The target is a DUF5655 domain-containing protein from Desulfobulbales. Its binding site spans several beta strands and the loops beside them, mixing hydrophobic patches with charged side chains. The binder is a mostly helical minibinder of 82 residues. All structures and all effects of sequence changes described here are computed predictions, not measurements.

Target sequence: MEQQQVESFVRDWPASSTAGKEGFIALWQQVQGLSDATLEFHARPGVSYSLRGICRDRASRPLFVMVDVIDDDPRWLSVCFYGEDVTDPEQRGDLVPGGLLGEDGLCFDIDEADPSVLDYVRRRIDEAYAAASIA

Starting binder: MKLKFENEEDRAYYLYQRARQLAKYAKKINDSKDDDKENPEYREKFISQFRKLIEEIEELDDEELVAEFIIYLIITFFIFFR

Modelled complex:
């Protein structure tokens, strides 16, 4: 069910607003490949789309990553983590105190002008997933 | 327009993302000042997004959450307009 919704979202991505599309696909594929993760997809057309990675083995906080597309022109791709789950050695993220479902968050914007950010964020996803597996 | 969310934490999360987006438009405006080639489109987007954000904040039911969000906005803009 969720997979079909995400597939439709990508298929229907407007050709006039391609910013963030390739990054979203890459991040979606990465989270799908995590063996103990499931995906939730929260669609609010015209507003935002949130792809959430859920680790079933976490006792108190199963969410480990939120991959959001803010439906603006151009579209805005953002990836958020609980701040304690990841490191930010290059200081590329924005701290969001209390702003990630009531917890402190660390959020990154995937800016196509700097393609290295996607690889950086992909490493943060692996870090967050590993943290969820230990906790 | 009133946005439908499952709970106030989801709404707050969305509003925090909007605030980050607004700060980025502000940075683009500020960075272009030295070039004399300001893009008025960024200024228009900033004003539009700011108005939407204010309207959405007025719809929050939790006064403590509103205060925290306002503090976050102030700090975020201070960092970007240094």
């Amino acid at each position: 069910m969720e997979q079909q919704q995400v597939e439709s979202f990508v298929r229907d991505w407007p050709a006039s607003s391609t910013a963030g599309k390739e990054g979203f696909i890459a991040l979606w594929q990465q989270v799908q490949g995590l063996s103990d993760a499931t995906l939730e997809f929260h669609a609010r057309p015209g507003v935002s789309y949130s792809l959430r990675g859920i680790c079933r083995d976490r006792a108190s906080r199963p969410l480990f990553v939120m991959v959001d597309v803010i439906d603006d022109d151009p579209r805005w791709l953002s990836v958020c983590f609980y701040g304690e789950d990841v490191t930010d050695p290059e200081q590329r993220g924005d701290l969001v105190p209390g702003g990630l479902l009531g917890e402190d968050g660390l959020c990154f914007d995937i800016d196509e002008a700097d393609p290295s950010v996607l690889d950086y964020v992909r490493r943060r996803i692996d870090e967050a997933y590993a943290a969820a597996s230990i906790a | 327009m009133k946005l439908k969310f499952e709970n106030e934490e989801d709404r707050a999360y969305y509003l925090y993302q909007r605030a980050r987006q607004l700060a980025k438009y502000a940075k683009k405006i500020n960075d272009s000042k030295d070039d004399d080639k300001e893009n008025p489109e960024y200024r228009e987007k900033f004003i539009s997004q700011f108005r939407k954000l204010i309207e959405e904040i007025e719809e929050l039911d939790d006064e403590e959450l509103v205060a925290e969000f306002i503090i976050y906005l102030i700090i975020t803009f201070f960092i970007f307009f240094r």

The binder lays its first helix across the strands. Its Tyr13 rests on the target's Met66, Cys80 and Leu100 and hydrogen bonds to Asp68. On either side are salt bridges, from binder Asp10 to target Arg44 and Arg52, and from binder Arg20 to target Asp94 and Asp109. Each trial makes replacements in the running best, initially this starting binder, and they carry forward only if the prediction improves.

The first trial changes Phe5 to Lys and Gln17 to Asn, which appears detrimental to predicted binding. Phe5 had rested against target Arg44, and Gln17 had hydrogen bonded to target Ser78. The variant cannot be placed reliably, so any explanation is an inference: lysine may repel the arginine, and the shorter asparagine may not reach the serine.

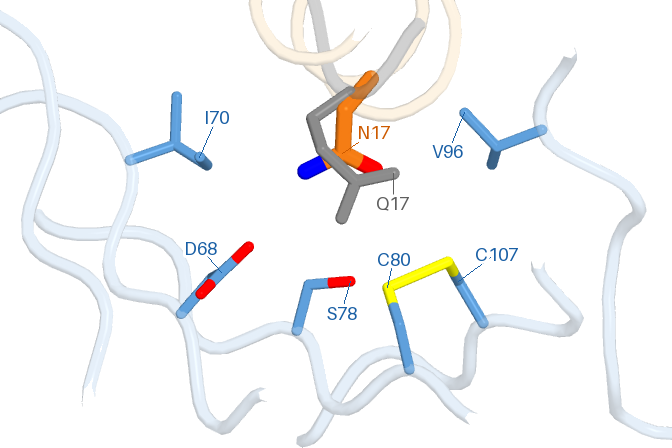
Gln17 to Asn near target Asp68, Ser78 and Cys80, with the old side chain gray, the new one orange and target residues blue. Throughout, dashed lines are the polar contacts of just the one model drawn; the text follows the consensus of the predictions, so the two can differ.

Next come Leu3 to Phe, Glu9 to Ile, Gln17 to Tyr and Tyr25 to Phe. Per the model, binding moves sharply downward. Originally Leu3 touches target Val47, Glu9 lies against target Leu101, and Tyr25 only grazes the site. New rings at positions 3 and 17 might crowd the interface, but there is no dependable pose to show it.

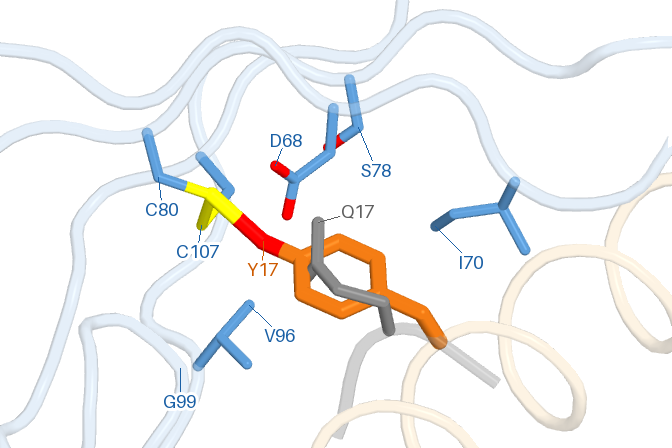
Gln17 to Tyr among target Ile70, Ser78, Cys80 and Val96.

In the variant with Asp10 to Trp, Tyr14 to Phe, Lys45 to His and Tyr72 to Val, the binder's predicted hold is essentially unchanged. Trp10 trades the salt bridges for packing against target Arg52, Leu63, Met66 and Leu101, while binder Glu6 takes over the pairing with Arg52. Phe14 reaches target Ile70, His45 meets target Pro74, and Val72 loses touch. The new packing plausibly offsets what is lost.

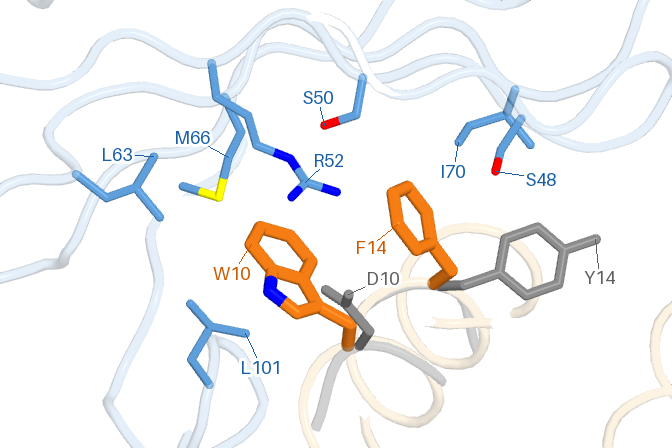
Tyr14 to Phe and Asp10 to Trp, with target Ser48, Arg52, Met66 and Ile70.

The following trial combines Glu9 to Phe, Asp10 to Phe, Lys24 to Pro and Lys45 to Leu. Basically, this pushes predicted binding far downward, leaving no trustworthy pose. The binder gives up the charges that paired with target Arg44, Arg52 and Asp109. Proline, which lacks the backbone hydrogen a helix uses for bonding, may also distort the first helix.

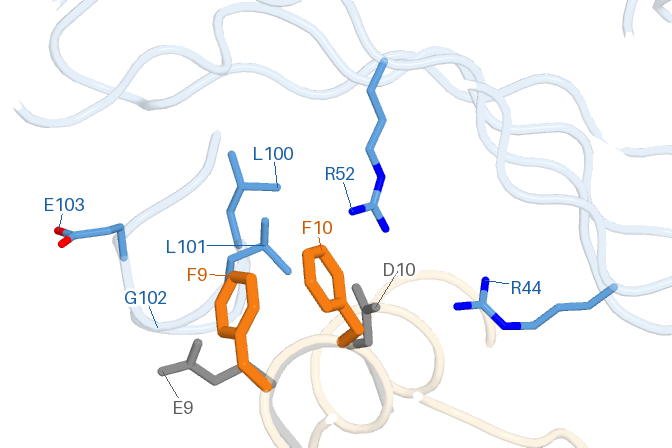
Asp10 to Phe and Glu9 to Phe, laid onto the earlier pose beside target Arg44, Arg52 and Leu101.

Introducing Tyr13 to Trp, Tyr16 to Leu, Gln17 to Tyr and Arg18 to Ser keeps predicted affinity about where it was. The binder shifts, with Trp13 reaching target Phe81 and Tyr82, Leu16 covering target Cys80 and Val96, and Tyr17 bonding to the backbone of target Val47. Binder Gln21 meanwhile leaves target Asp72 and Trp76. Tyrosine can evidently fit at position 17, so its size alone cannot explain the second trial.

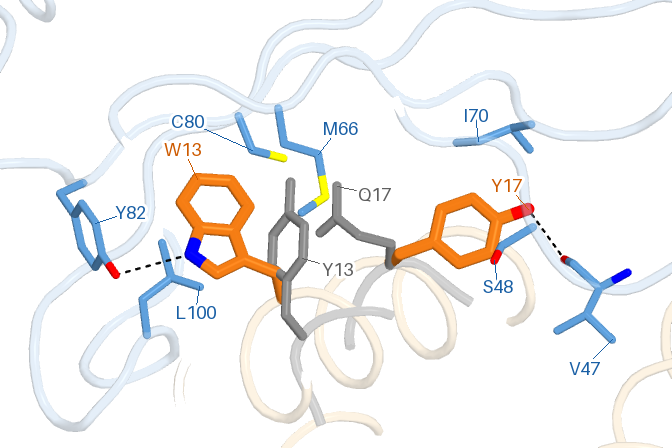
Tyr13 to Trp and Gln17 to Tyr near target Val47, Met66 and Tyr82, with the old binder laid onto the new pose.

Modelling Glu9 to Leu, Gln17 to Val, Arg18 to Leu and Tyr25 to Arg places the variant level with the running best. Leu9 touches target Leu101 as glutamate did. Val17 exchanges the hydrogen bond to target Ser78 for contact with Ile70, and Arg25 pairs with target Asp72. Position 17 therefore seems not to require a polar side chain.

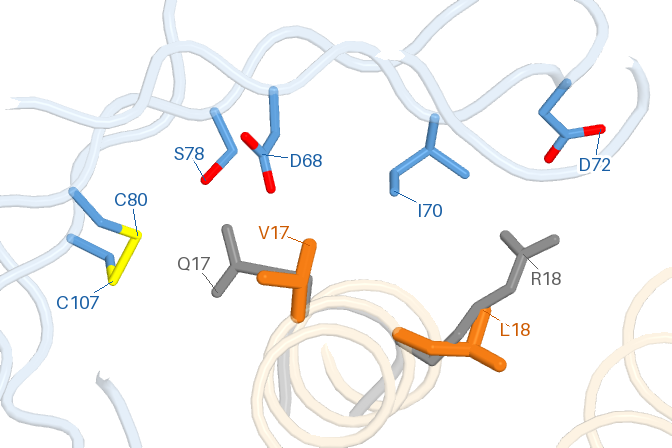
Gln17 to Val and Arg18 to Leu, with target Ile70, Asp72 and Ser78.

The combination of Leu3 to Tyr, Phe5 to Leu, Gln17 to Pro and Tyr25 to Phe appears detrimental to predicted binding. No reliable complex emerges. A proline in the middle of the contacting helix is a reasonable suspect, although the loop residues that lay against target Val47 and Arg44 change too.

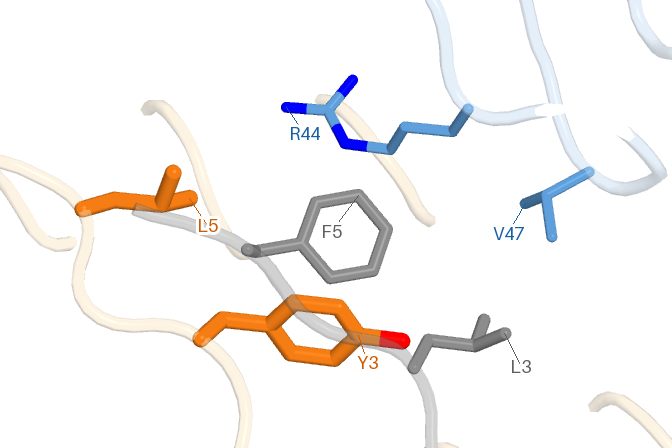
Leu3 to Tyr and Phe5 to Leu, laid onto the earlier pose beside target Arg44 and Val47.

Per the model, binding after Leu3 to Asn and Glu9 to Gln moves neither up nor down. The new residues let go of target Val47 and Leu101, but the binder shifts so that its Lys4 and Phe5 cover Val47. Neighbors in a loop may thus stand in for one another.

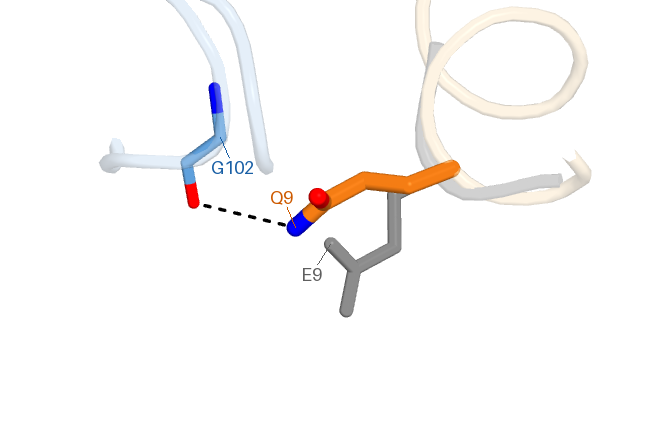
Glu9 to Gln near target Gly102, with the old binder laid onto the new pose.

With Glu9 to Asp, Asp10 to His, Tyr13 to Asp and Tyr16 to Phe, the binder's predicted hold is weaker and its placement uncertain. Asp13 would put a negative charge beside target Asp68, on a largely hydrophobic patch that the tyrosine ring had covered. His10, being mostly neutral, is unlikely to preserve the salt bridges to the target's arginines. Either could contribute.

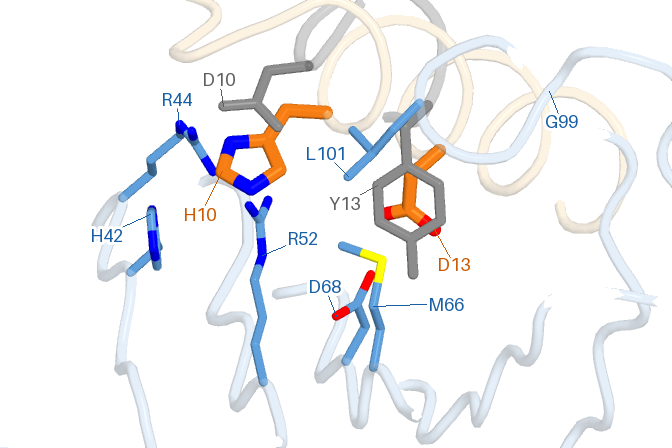
Tyr13 to Asp and Asp10 to His, laid onto the earlier pose near target Arg44, Arg52, Met66 and Asp68.

Glu9 to Arg together with Asp10 to Glu leaves predicted binding basically where it was. Glu10 retains the salt bridges to target Arg44 and Arg52, suggesting that either acid serves, while Arg9 leaves target Leu101 and merely brushes Gly102. The pose shifts, carrying binder Tyr13 from target Met66 and Cys80 toward Val96 and Gly98.

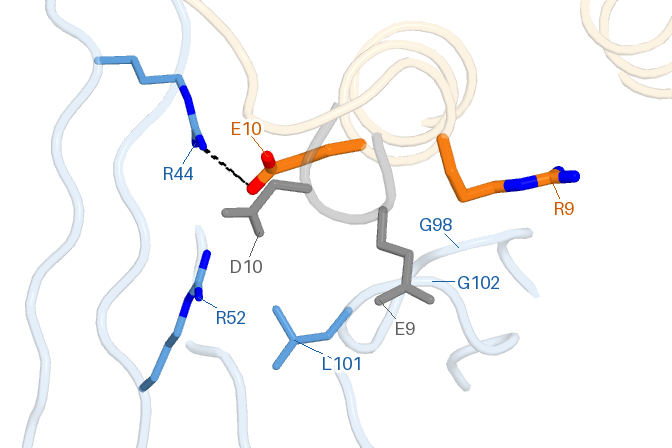
Asp10 to Glu and Glu9 to Arg, with target Arg44, Arg52 and Gly102.

Introducing Tyr14 to Glu and Gln17 to Glu lowers predicted affinity, and no clear pose results. The ring that lay on target Val47 and Ser48 is gone, and the new acids would face the area around target Asp68. Lost packing and charge repulsion are both plausible causes.

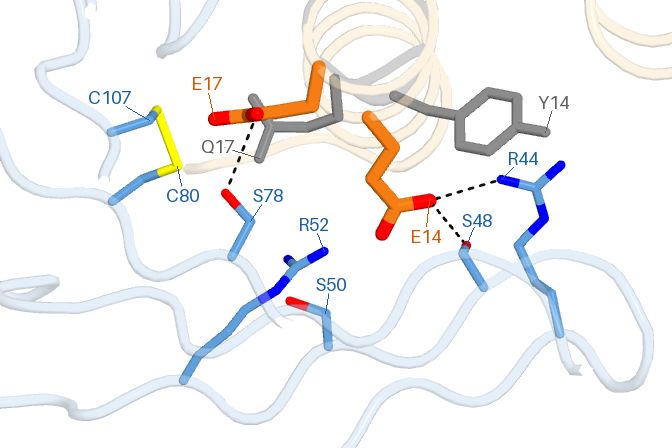
Gln17 to Glu and Tyr14 to Glu, with target Ser48, Ser50, Ser78 and Cys80.

The prediction for Lys24 to Ala with Tyr72 to Phe comes out level with the running best, which is still the starting binder. Position 24 loses its packing on target Trp76 and its salt bridge to Asp109, and position 72 leaves target Val96 and Pro97. These contacts seem dispensable, perhaps partly because binder Arg20 now leans on Trp76.

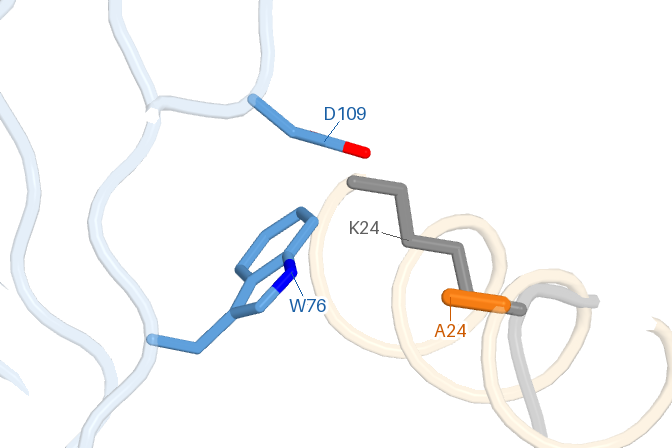
Lys24 to Ala beside target Trp76 and Asp109.

The set of Asp10 to Glu, Gln17 to Met, Lys24 to Ser and Asp31 to Ala appears beneficial to predicted binding, and becomes the running best. Met17 gives up the hydrogen bond to target Ser78 and settles on Cys80, which binder Tyr13 vacates. Glu10 pairs with target Arg52 and touches Leu101, Ser24 makes little contact, and Ala31 has no lasting partner. Flexible, nonpolar methionine plausibly suits the cysteine surface, though the gain belongs to the whole set.

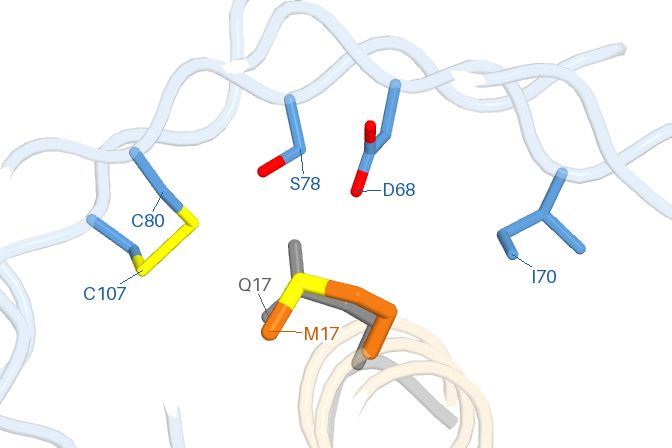
Gln17 to Met among target Ile70, Ser78, Cys80 and Cys107.

On this new background, Phe5 to Asp with Arg20 to Asp pushes predicted binding far downward. Arg20 had lain against target Trp76 and Cys107, hydrogen bonded to Ser78 and paired with Asp94. Aspartate is much shorter and carries the same charge as that acidic partner. It is a likely cause, but the Phe5 ring is also gone and the pose is unresolved.

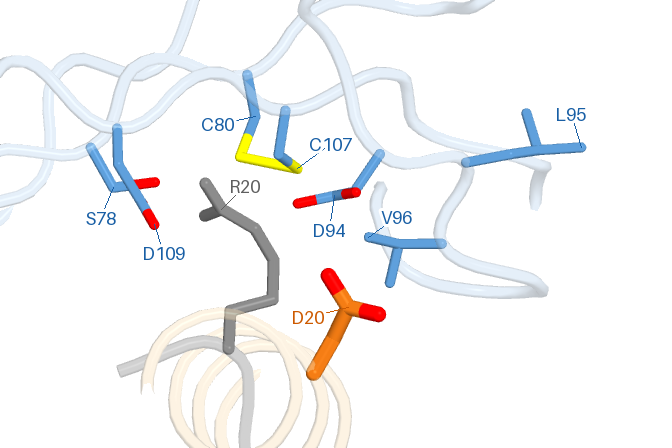
Arg20 to Asp, with target Ser78, Asp94, Cys107 and Asp109.

In the variant with Tyr13 to His, Tyr14 to Phe, Val66 to Ala and Phe80 to Tyr, the predicted hold is stronger, and all these replacements carry forward. His13 keeps the contact with target Met66 and the hydrogen bond to Asp68, and adds a bond to the Gly99 backbone. Its compact ring, with nitrogens on either side, may suit this bridging role. Phe14 covers target Val47, Ser48 and Ile70 as tyrosine did, and binder Tyr16 gains a bond to the backbone of target Pro97. Binder Ala66 and Tyr80 have no steady partner on the target, so any contribution from them is probably indirect.

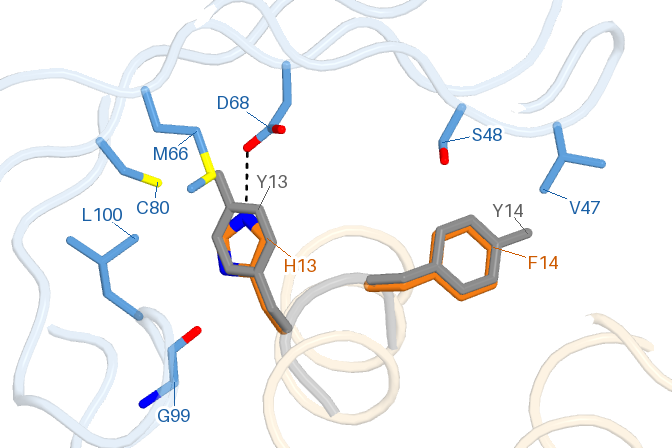
Tyr13 to His and Tyr14 to Phe, with target Val47, Met66, Asp68 and Gly99.

Basically, Glu6 to Ala with Gln21 to Leu pushes predicted binding nowhere, and neither is kept. Leu21 stays on target Trp76 and adds Ile70, while Ala6 forfeits a salt bridge to target Arg44. Elsewhere, binder Lys52 pairs with target Asp71 and binder Tyr72 leaves target Pro97. Gains and losses may simply cancel.

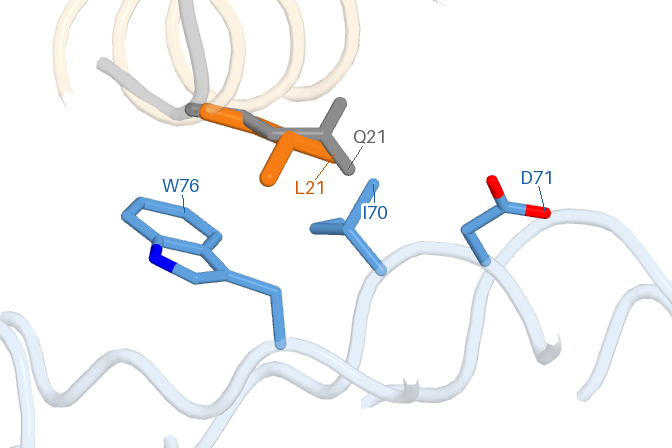
Gln21 to Leu beside target Ile70, Asp71 and Trp76.

Introducing Phe5 to Met and Gln21 to Ala lowers predicted affinity. Met5 does not maintain the contact with target Arg44, perhaps because a flat ring lies against arginine better than a flexible chain does. Ala21 still touches target Trp76, though with less surface to offer. The two effects cannot be separated here.

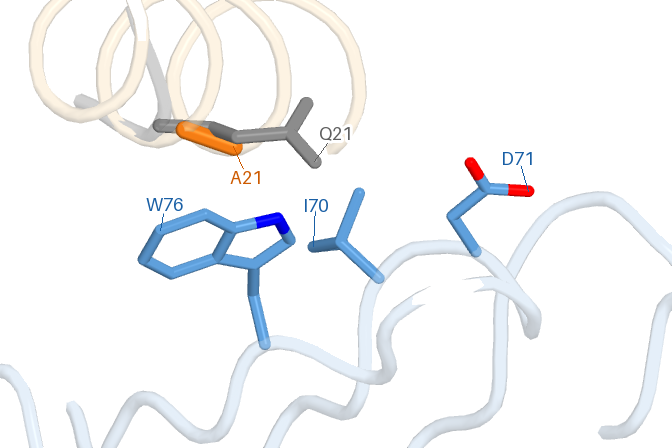
Gln21 to Ala beside target Ile70, Asp71 and Trp76.

Modelling Lys4 to Ala with Arg20 to Ala places the variant far below the running best. Position 4 only skims target Arg44, before and after. Ala20, however, touches just Val96 on the target, losing the arginine's links to Trp76, Ser78, Asp94, Cys107 and Asp109. Since no repelling charge is introduced, this suggests that the arginine's own interactions matter.

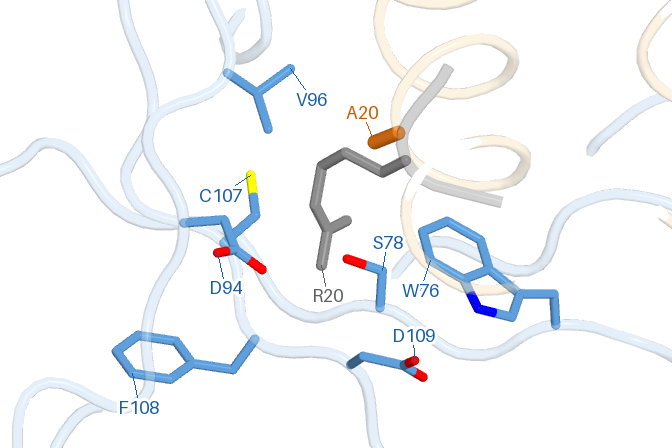
Arg20 to Ala, with target Trp76, Ser78, Asp94, Val96 and Asp109.

Leu3 to Ile with Gln49 to Leu appears beneficial to predicted binding, and both are kept. Ile3 rests on target Val47 as leucine did. Leu49, in the second helix, comes just within reach of target Asp71, and binder Tyr16 loses its bond to target Pro97. These contacts do not explain the gain.

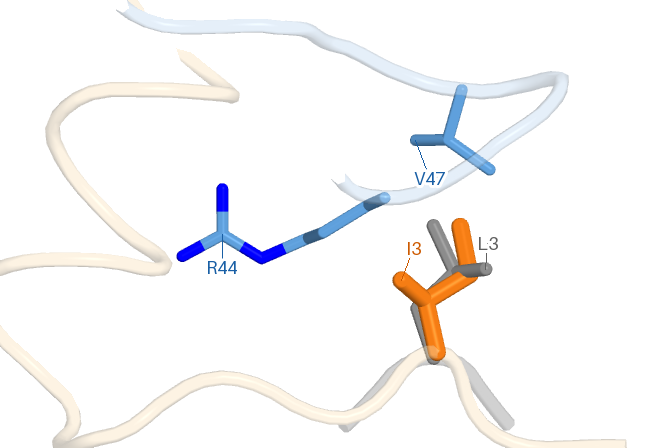
Leu3 to Ile beside target Arg44 and Val47.

This last design is the best overall, with a confidently modelled interface and predicted binding far better than at the start. It carries Leu3 to Ile, Asp10 to Glu, Tyr13 to His, Tyr14 to Phe, Gln17 to Met, Lys24 to Ser, Asp31 to Ala, Gln49 to Leu, Val66 to Ala and Phe80 to Tyr.

Final binder: MKIKFENEEERAHFLYMRARQLASYAKKINASKDDDKENPEYREKFISLFRKLIEEIEELDDEELAAEFIIYLIITFFIYFR

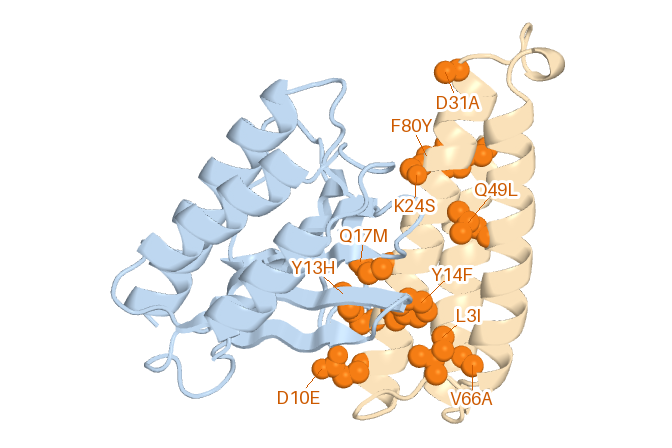
The final complex, with the target pale blue, the binder pale orange and side chains that differ from the start as orange spheres.

Against this target, the predictions favor an unbroken first helix with a largely nonpolar center and charged residues on either side. The strongest case is for binder Arg20, long enough to lie along target Trp76 and Cys107 while bonding to Ser78 and Asp94. Both variants lacking it fare far worse, although each has another replacement. On the other side, an acid at binder position 10 pairs with target Arg52, though tryptophan is tolerated in a variant where Glu6 fills that role.

In the center, the favored binder has a ring that can hydrogen bond at position 13, with histidine linking target Asp68 and Gly99. It has an aromatic ring at 14 over target Val47 and Ile70, tyrosine at 16 on target Val96, and methionine at 17 against target Ile70 and Cys80. Its opening loop keeps Phe5 on target Arg44 and an aliphatic residue at 3 on target Val47. Binder positions 9, 24 and 72 are more forgiving.

The predictions disfavor proline in the first helix, acids at binder positions 13, 14, 17 and 20, and the loss of Phe5 or Arg20. Because every trial changes several residues together, these preferences are inferences from combinations of replacements.